The target is a DciA family protein from Ottowia thiooxydans, shown here as a sequence that may be one domain of it: MQTYRRSTSVSLLQAVEGAPTLSHLSHLASQSAVRLALIRPLMPKLLQAAVQAGALEEGSWCLLVPNSAAAAKLRQMTPSLLEVLQARGHPVEKLRIKIITTTGQPGFRR
The starting reference is an antibody Fv, given as its heavy- and light-chain variable domains: VH: EVQLVQSGAEVKKPGESLKISCKGSGYTFTDYTIHWVRQAPGQRLEWMGSIIVRTGKPAYNQKFKDRFVFSLDTSVSTAYLQISSLKAEDTAVYYCARENLLTMAYWGQGTTVTVSS VL: DIQMTQSPSSVSASVGDRVTITCSASQGEYADFNWYQQKPGKAPKLLIYHDSNLESGVPSRFSGSGSGTDFTLTISSLQPEDFATYYCQYSDDGTRTFGGGTKLEIK

Structure prediction before any mutation:
């Protein structure tokens, strides 16, 4: 016997449970923002101002920074930041760092 | 739970060599950079350099790029500081420290080295 | 090549006093300041990281402040256990530099 019920006023939201939708994308963006809020205060002040939350997909989390100096500093912090996230119930398996200029184009780093 | 345990005190003569060990426990050793810091008697702390444990790549303060070698044995979670051709001015306490959030939050107990004729 | 000035080099104060220690350094991109306490015969202990963040287990009477090239450690009400030498440490990309230290003596 199923206990799940549909209602007409919320059927649109219930219909999106099994596929990528605006609700799913909003949830992923919220999870990325929560993780950044947890670790941003642990960063040096100038890095705090520069870092932005990026995509979070299946344990891989992207952070966006304005230049290679910021990326290098954030990369050095990565093991400590992942430890904090795990301890606070928001684990991340990999942290990806992308350089984004003010014009919006990602830098090529590899 | 994070601990860094260093090898014991050493008394040496000028011209000899020594190797200080720093064993890490309570964390994943290869995930964190190890720093080396020296303090001569009555003097300030001096940052000697660091080694990225994951890659084995050292970086030395310019003052310490001669006669001082950082190395690792990751199979026993241990970092080493080797000093060759010891001089009297190498008399100091030598500390290892594990990086956390770009700071030196976890320190070994120090290894006292005395170089005297 | 970072130039750092830590002052004063020593200070005598009474229990309950407010003590201020300062450090100045040249600027670097994404550089930050840290503060350590060292008691005789012991390893240094991190007090303040990234300018103003209090390390876990450090009493709230310790605080860090400042910006740019000038940073301050304050002990708001000195206790007998605060007798120690204090070091600022400036971090730039790839290097660490300690200040000359401030020896705090309690009358």
């Amino acid at each position: 016997m199923q206990t799940y019920r549909r209602s007409t006023s919320v059927s649109l939201l219930q219909a999106v449970e099994g596929a990528p939708t605006l609700s799913h994308l909003s949830h992923l963006a919220s999870q990325s923002a929560v993780r950044l809020a947890l670790i941003r205060p642990l960063m040096p002040k100038l890095l705090q101002a520069a870092v932005q939350a990026g995509a979070l997909e299946e344990g891989s989390w992207c952070l966006l920074v304005p230049n290679s100096a910021a990326a290098a500093k954030l990369r050095q912090m990565t093991p400590s930041l992942l430890e904090v996230l795990q301890a606070r119930g928001h684990p991340v398996e990999k942290l990806r760092i992308k350089i984004i200029t003010t014009t919006g184009q990602p830098g090529f780093r590899r | 739970e994070v601990q860094l345990v260093q090898s014991g005190a050493e008394v040496k003569k000028p011209g000899e060599s020594l190797k200080i060990s720093c064993k890490g426990s309570g964390y994943t050793f290869t995930d964190y950079t190890i720093h080396w810091v020296r303090q001569a008697p009555g003097q300030r702390l001096e940052w000697m350099g660091s080694i990225i444990v994951r890659t084995g790549k050292p970086a030395y303060n310019q003052k310490f790029k001669d006669r001082f070698v950082f190395s690792l044995d990751t199979s026993v979670s241990t970092a080493y500081l080797q000093i060759s051709s010891l001089k009297a001015e190498d008399t100091a306490v030598y500390y290892c420290a594990r990086e956390n959030l770009l700071t030196m939050a976890y320190w070994g107990q120090g290894t006292t080295v005395t170089v005297s004729s | 090549d970072i130039q750092m000035t830590q002052s004063p080099s020593s200070v005598s104060a009474s229990v309950g006093d407010r003590v201020t220690i300062t450090c100045s350094a040249s600027q670097g991109e994404y550089a930050d300041f840290n503060w350590y306490q060292q008691k005789p015969g012991k390893a240094p202990k991190l007090l303040i990281y990234h300018d103003s963040n209090l390390e876990s287990g450090v009493p709230s009477r310790f605080s860090g402040s400042g910006s740019g090239t000038d940073f301050t450690l304050t002990i708001s009400s000195l206790q007998p256990e605060d007798f120690a030498t204090y070091y600022c440490q400036y971090s730039d990309d790839g290097t660490r530099t300690f200040g000359g230290g401030t020896k705090l003596e309690i009358k």
Every structure and every outcome below is a structure prediction model's view of the interface, not a laboratory measurement. Residues are numbered sequentially along each chain.

The first design carries the edit Tyr32Glu in CDR-H1 of the heavy chain. In the reference, heavy-chain Tyr32 packs against target Pro79 and hydrogen-bonds to target Glu83. Predicted affinity falls, and the model no longer settles on a confident placement of the antibody. A likely reason is charge: glutamate gives up the aromatic ring that covers the proline and sets a second negative group near Glu83. The reference is unchanged.

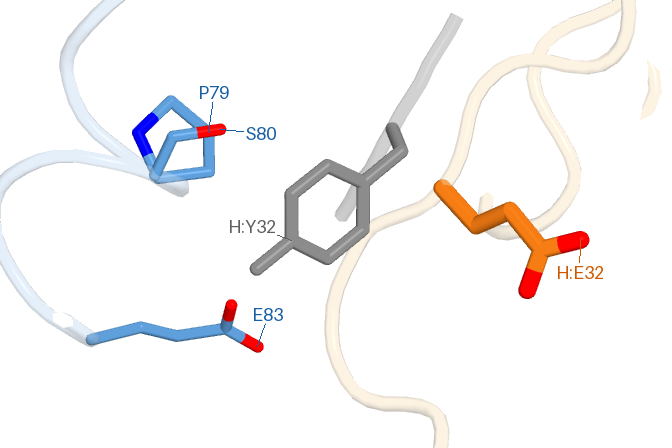
Close-up of heavy-chain Tyr32Glu, with the old side chain in gray, the new one in orange and target residues Pro79, Ser80 and Glu83 in blue. Here and below, any dashes link polar atoms that lie close in one sampled model; the discussion ignores those that don't recur across predictions.

The next design makes the edit Leu101Trp in CDR-H3 of the heavy chain. Leu101 packs on target Leu42, Met77 and Ser80, and its backbone hydrogen-bonds to Ser80. The edit is predicted to be strongly deleterious, and no reliable binding arrangement emerges. Tryptophan is also hydrophobic, so the trouble is probably its bulk, which may be more than this spot accepts. Leu101 stays in the reference.

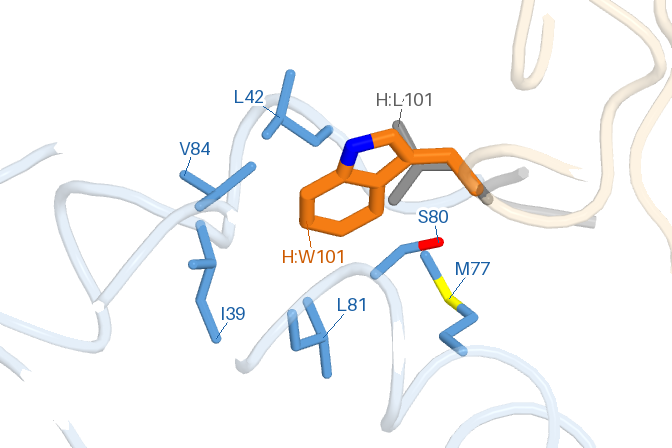
Close-up of heavy-chain Leu101Trp with target residues Ile39, Leu42, Met77, Ser80, Leu81 and Val84.

In CDR-L2 of the light chain, the edit Asp51Asn replaces an acid with its neutral amide. Asp51 makes only slight contact with target Lys45 in the modelled reference. Even so, predicted affinity drops by a large margin, and the pose becomes uncertain. The two side chains are nearly the same size, so the lost negative charge near a lysine is the plainest candidate for the cause. The reference keeps Asp51.

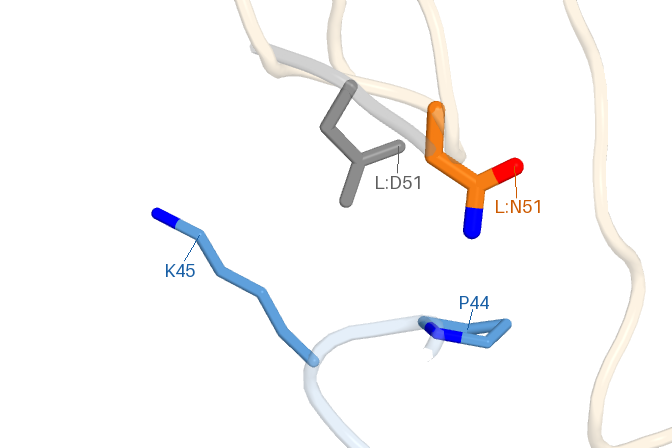
Close-up of light-chain Asp51Asn with target residues Pro44 and Lys45.

Light-chain Ser91Val, in CDR-L3, exchanges a small polar residue for a branched hydrophobic one. Ser91 sits at the edge of the interface, just grazing target Lys73. This edit is expected to hurt, and the model loses confidence in how the antibody docks. Valine cannot offer a hydroxyl group beside the charged lysine, which may contribute, though so light a contact explains little by itself. The edit is not carried forward.

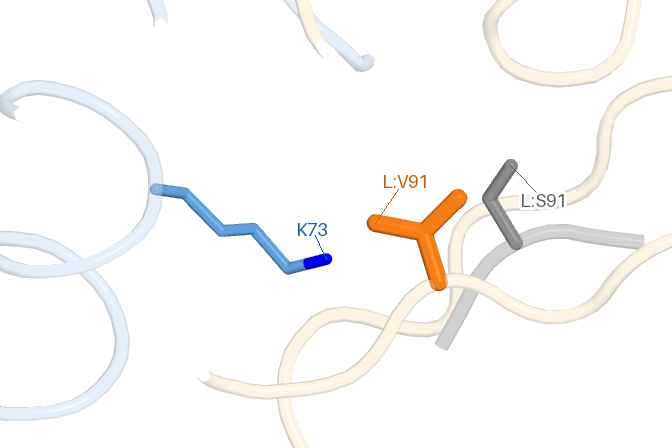
Close-up of light-chain Ser91Val with target residue Lys73.

Heavy-chain Leu101 is edited again, this time as Leu101Ile. The reference contacts are those already described: packing on target Leu42, Met77 and Ser80, plus a backbone hydrogen bond to Ser80. The modelled interaction becomes much weaker, again without a dependable pose. Isoleucine matches leucine in size and greasiness but branches closer to the backbone, so side-chain shape, and not only hydrophobicity, seems to matter here. Leu101 remains.

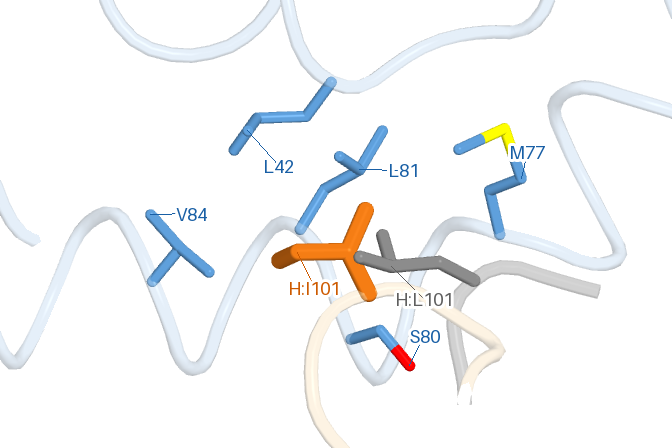
Close-up of heavy-chain Leu101Ile with target residues Leu42, Met77, Ser80, Leu81 and Val84.

The edit His50Leu falls in CDR-L2 of the light chain. His50 does two jobs in the reference: its side chain hydrogen-bonds to the backbone of target Leu42, and it packs on target Met43 and Pro44. Predicted affinity is lower for this design, and its placement on the target is unclear. Leucine could still pack against hydrophobic neighbors but cannot form a side-chain hydrogen bond, which is the probable cost. His50 is retained.

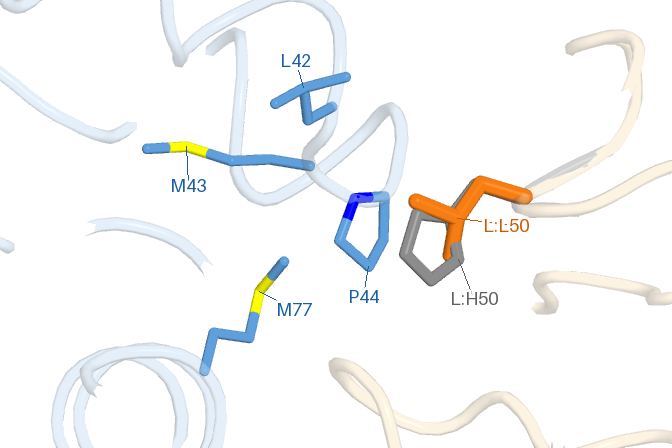
Close-up of light-chain His50Leu, laid onto the earlier design's pose, with target residues Leu42, Met43, Pro44 and Met77.

The neighboring CDR-H3 leucine of the heavy chain is now changed, as Leu102Ile. Leu102 packs on target Lys73, Gln76 and Met77. The edit is predicted to be deleterious, and heavily so, with no trustworthy arrangement of the two partners. As the two residues are equal in size and both hydrophobic, the difference in branching is the likeliest explanation. The reference goes on with Leu102.

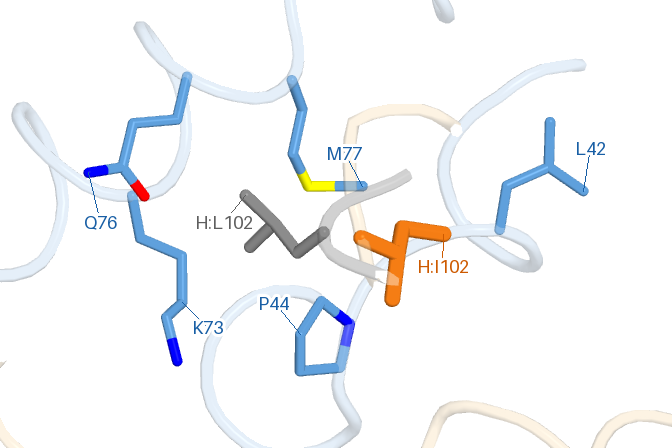
Close-up of heavy-chain Leu102Ile, laid onto the earlier design's pose, with target residues Leu42, Pro44, Lys73, Gln76 and Met77.

A second edit at light-chain Asp51 is Asp51Thr. As before, the aspartate lies near target Lys45 with little direct contact. The design is expected to be much worse, and the modelled pose is again not confident. Threonine is polar but uncharged, like the asparagine tried earlier, so both results are consistent with a need for negative charge near Lys45. Asp51 stays.

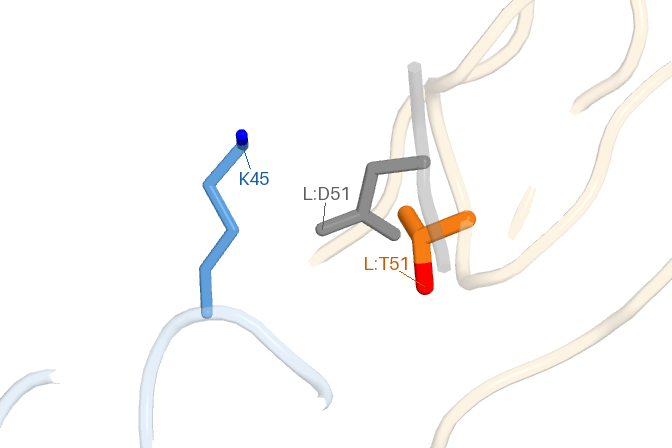
Close-up of light-chain Asp51Thr with target residue Lys45.

Heavy-chain Leu102Trp places a large aromatic residue where Leu102 packs on target Lys73, Gln76 and Met77. A large fall in predicted affinity follows, and the model cannot place the design with any certainty. The indole is far bulkier than leucine and may not fit among these side chains. Together with the isoleucine result, this suggests that the position is sensitive to both shape and size. The edit is dropped.

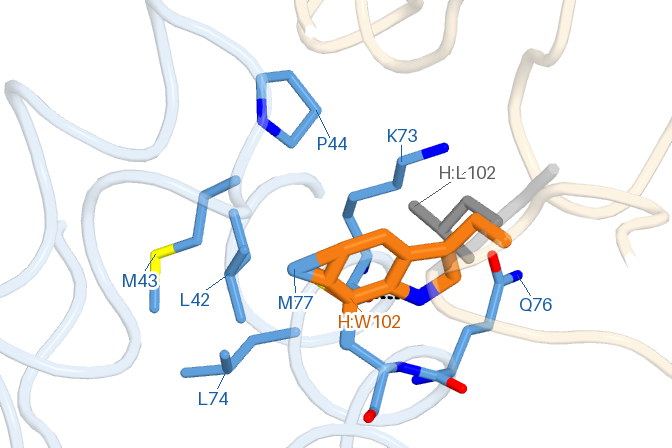
Close-up of heavy-chain Leu102Trp with target residues Leu42, Met43, Pro44, Lys73, Leu74, Gln76 and Met77.

Also in CDR-H3, the heavy-chain edit Glu99Asn shortens the side chain and removes its charge. Glu99 has only marginal contact with target Gln76 in the reference. Predicted affinity is far lower, and the docking becomes uncertain. The lost charge or the shorter reach could be responsible, but the faint starting contact does not account for so large an effect. Glu99 is kept.

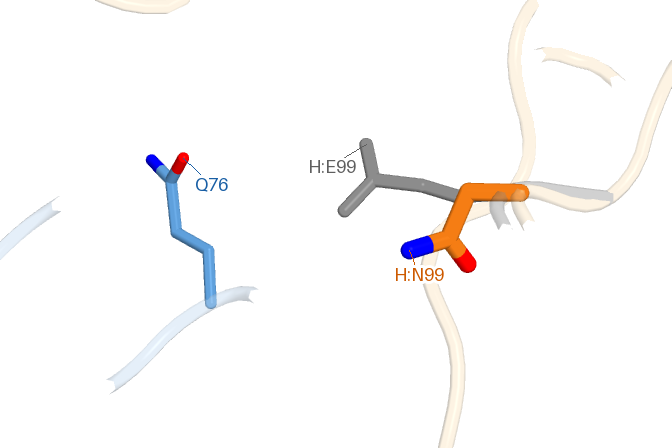
Close-up of heavy-chain Glu99Asn, laid onto the earlier design's pose, with target residue Gln76.

Light-chain Arg96Lys, in CDR-L3, swaps one positively charged residue for another. Arg96 has no steady contact with the target. The edit is predicted to be strongly beneficial, and light-chain Lys96 enters the reference. Lysine makes no steady target contact either. The whole pose shifts, and some contacts disappear: heavy-chain Leu101 with target Leu42, light-chain Glu29 with target Asn67, and light-chain Tyr30 with target Leu47. The contacts therefore do not explain the gain; an indirect effect through the shifted pose is possible.

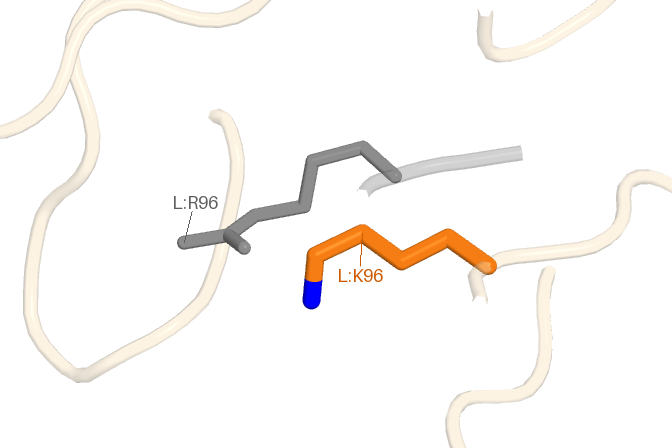
Close-up of light-chain Arg96Lys, where no target residue is close enough to be drawn.

Working from this new reference, the light-chain edit Asn53Ser trims a CDR-L2 side chain that hydrogen-bonds to the backbone of target Pro41. Predicted affinity falls sharply. Ser53 only brushes Pro41, and the pose moves again. Heavy-chain Leu101 regains packing on target Leu42, and light-chain His50 gains a hydrogen bond to that residue's backbone, yet these additions do not rescue the prediction. Serine is polar but shorter, so it probably falls short of the partner asparagine reaches. Asn53 remains.

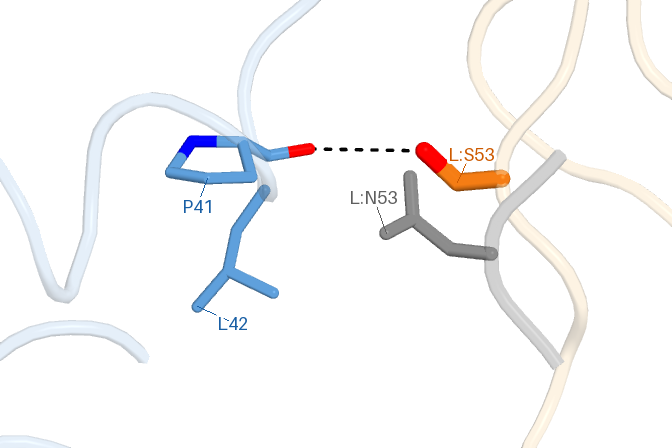
Close-up of light-chain Asn53Ser with target residues Pro41 and Leu42.

Heavy-chain Glu99Asn is then tested a second time, now with light-chain Lys96 present. Glu99 still touches target Gln76 only lightly. The outcome is as before: the edit is predicted to be strongly deleterious, with no firm pose. Asparagine's shorter, neutral side chain thus looks unsuitable in both backgrounds, although the contacts again say little about why. The reference does not change.

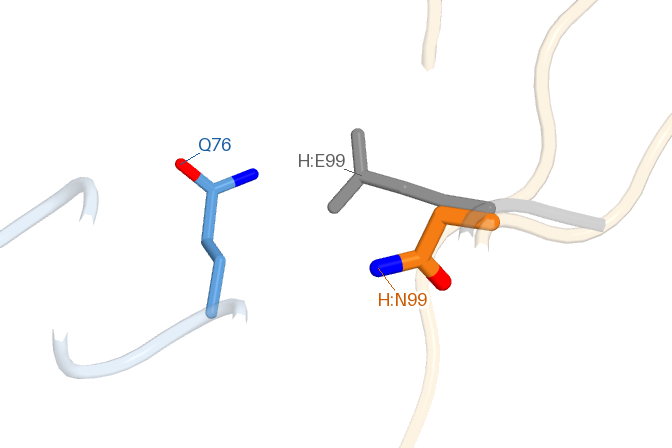
Close-up of heavy-chain Glu99Asn, laid onto the earlier design's pose, with target residue Gln76.

In CDR-L1 of the light chain, the edit Asp32Leu replaces an acid with a hydrophobic residue of moderate size. Asp32 packs on target Pro44 in the current reference. The modelled interaction gets much weaker, and its geometry is left unresolved. Leucine could in principle pack on a proline, so the loss of negative charge close to target Lys45 is a reasonable suspect. Asp32 is left in place.

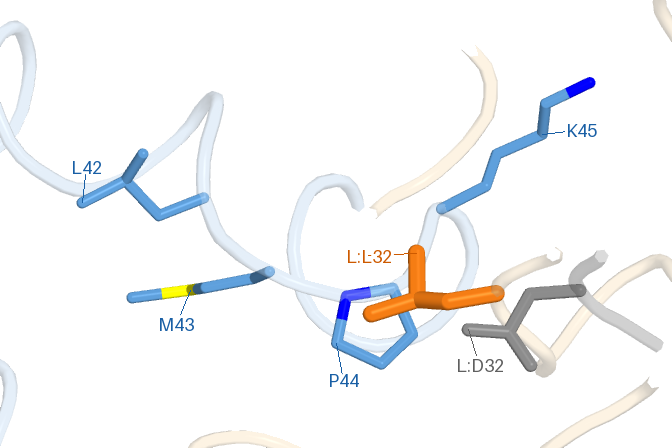
Close-up of light-chain Asp32Leu, laid onto the earlier design's pose, with target residues Leu42, Met43, Pro44 and Lys45.

Two positions earlier in the same loop, light-chain Tyr30Asp trades an aromatic ring for a small acid. Tyr30 packs on target Leu46. Predicted affinity rises, and Asp30 joins Lys96 in the reference. The new residue still packs on Leu46, while its neighbors gain contacts: light-chain Ala31 hydrogen-bonds through its backbone to target Lys45, and the side chain of light-chain Asp32 packs on Lys45 and hydrogen-bonds to its backbone. Another negative charge in a loop facing a lysine plausibly helps.

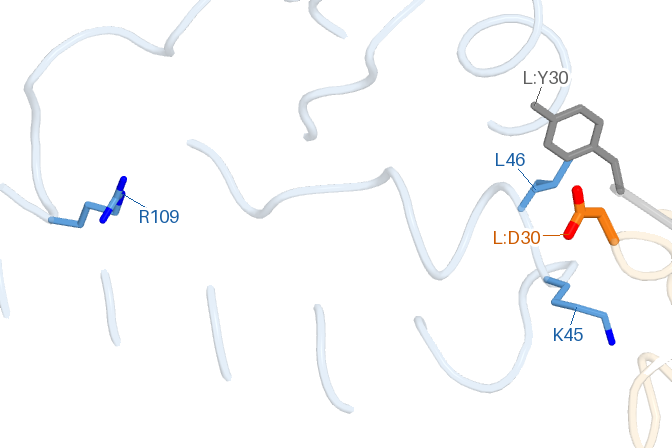
Close-up of light-chain Tyr30Asp with target residues Lys45, Leu46 and Arg109.

The heavy-chain edit Thr33Leu, in CDR-H1, enlarges a residue that barely meets target Gln76. This change is expected to hurt. Leu33 does pack on Gln76, and heavy-chain Tyr32 gains a hydrogen bond to target Glu83, but light-chain Asp32 loses its packing on Lys45. A hydrophobic side chain against a polar glutamine may be a poor exchange, and the added contacts do not translate into a better prediction. Thr33 is retained.

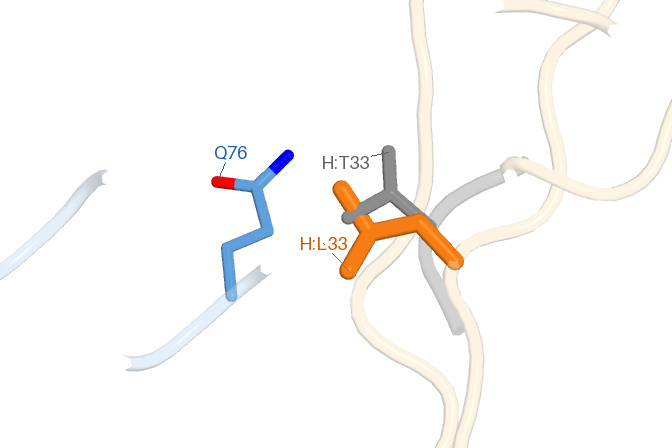
Close-up of heavy-chain Thr33Leu with target residue Gln76.

Heavy-chain Leu101Phe returns to the center of CDR-H3. In the present reference, Leu101 packs on target Leu42, Met77, Ser80 and Leu81. The edit is predicted to be essentially neutral. Phe101 keeps all four packing contacts and adds target Val84. Its flat ring appears to be accommodated where leucine sits, but the extra hydrophobic contact brings no clear predicted advantage. Leu101 therefore stays.

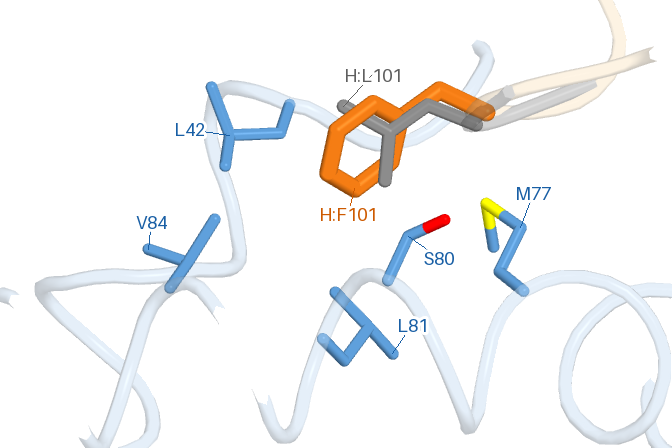
Close-up of heavy-chain Leu101Phe with target residues Leu42, Met77, Ser80, Leu81 and Val84.

The best design overall is the reference carrying light-chain Arg96Lys + Tyr30Asp, with a predicted affinity far higher than that of the starting antibody and a confident modelled interface: VH: EVQLVQSGAEVKKPGESLKISCKGSGYTFTDYTIHWVRQAPGQRLEWMGSIIVRTGKPAYNQKFKDRFVFSLDTSVSTAYLQISSLKAEDTAVYYCARENLLTMAYWGQGTTVTVSS VL: DIQMTQSPSSVSASVGDRVTITCSASQGEDADFNWYQQKPGKAPKLLIYHDSNLESGVPSRFSGSGSGTDFTLTISSLQPEDFATYYCQYSDDGTKTFGGGTKLEIK

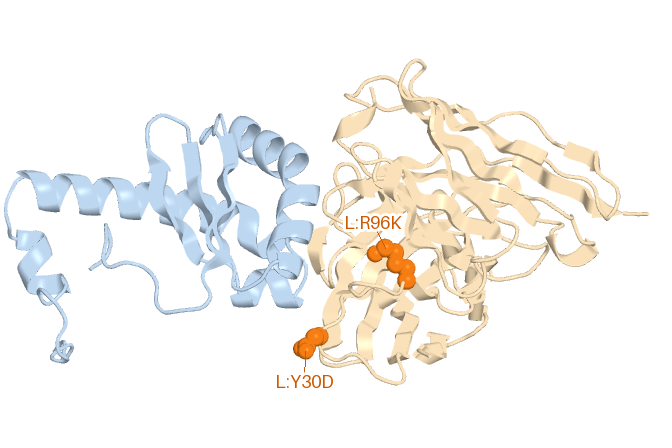
The whole final complex, with the target in pale blue, the binder in pale orange and the side chains that differ from the start as orange spheres.

Taken together, the predictions favor a binder that sets a hydrophobic heavy-chain center beside an acidic, polar light-chain edge. At the center, heavy-chain Leu101 fills a patch formed by target Leu42, Met77, Ser80 and Leu81. Leucine suits it, and phenylalanine is predicted to do equally well in the later background, whereas isoleucine and tryptophan are strongly disfavored in the original one. Heavy-chain Leu102, over target Pro44, Lys73, Gln76 and Met77, tolerates neither isoleucine nor tryptophan. At heavy-chain position 32, an aromatic residue is favored over an acid, since it covers target Pro79 and lies close to Glu83.

Around target Lys45, the light chain does best with negative charge. Asp51, modelled in a salt bridge with Lys45 in the final design, should not be neutralized, and Asp32 should not become leucine. Asp30 is predicted to add to this acidic edge. Light-chain His50 and Asn53 each need a side chain able to hydrogen-bond to the target backbone, at Leu42 and Pro41 respectively; leucine and the shorter serine are poor substitutes. Light-chain Ser91 is better left small and polar than changed to valine.

Other lessons are less certain. Heavy-chain Glu99 hydrogen-bonds to target Gln76 in the final model, and asparagine is disfavored there twice, while leucine at heavy-chain position 33 shows that more contact with Gln76 need not help. The large predicted gain from light-chain Lys96 has no direct contact behind it, so it is better treated as a feature of this antibody than as a general rule for the target. What to avoid, on these predictions, is neutralizing the acids near Lys45, placing an acid near Glu83, and reshaping the two CDR-H3 leucines with a branched or very bulky side chain.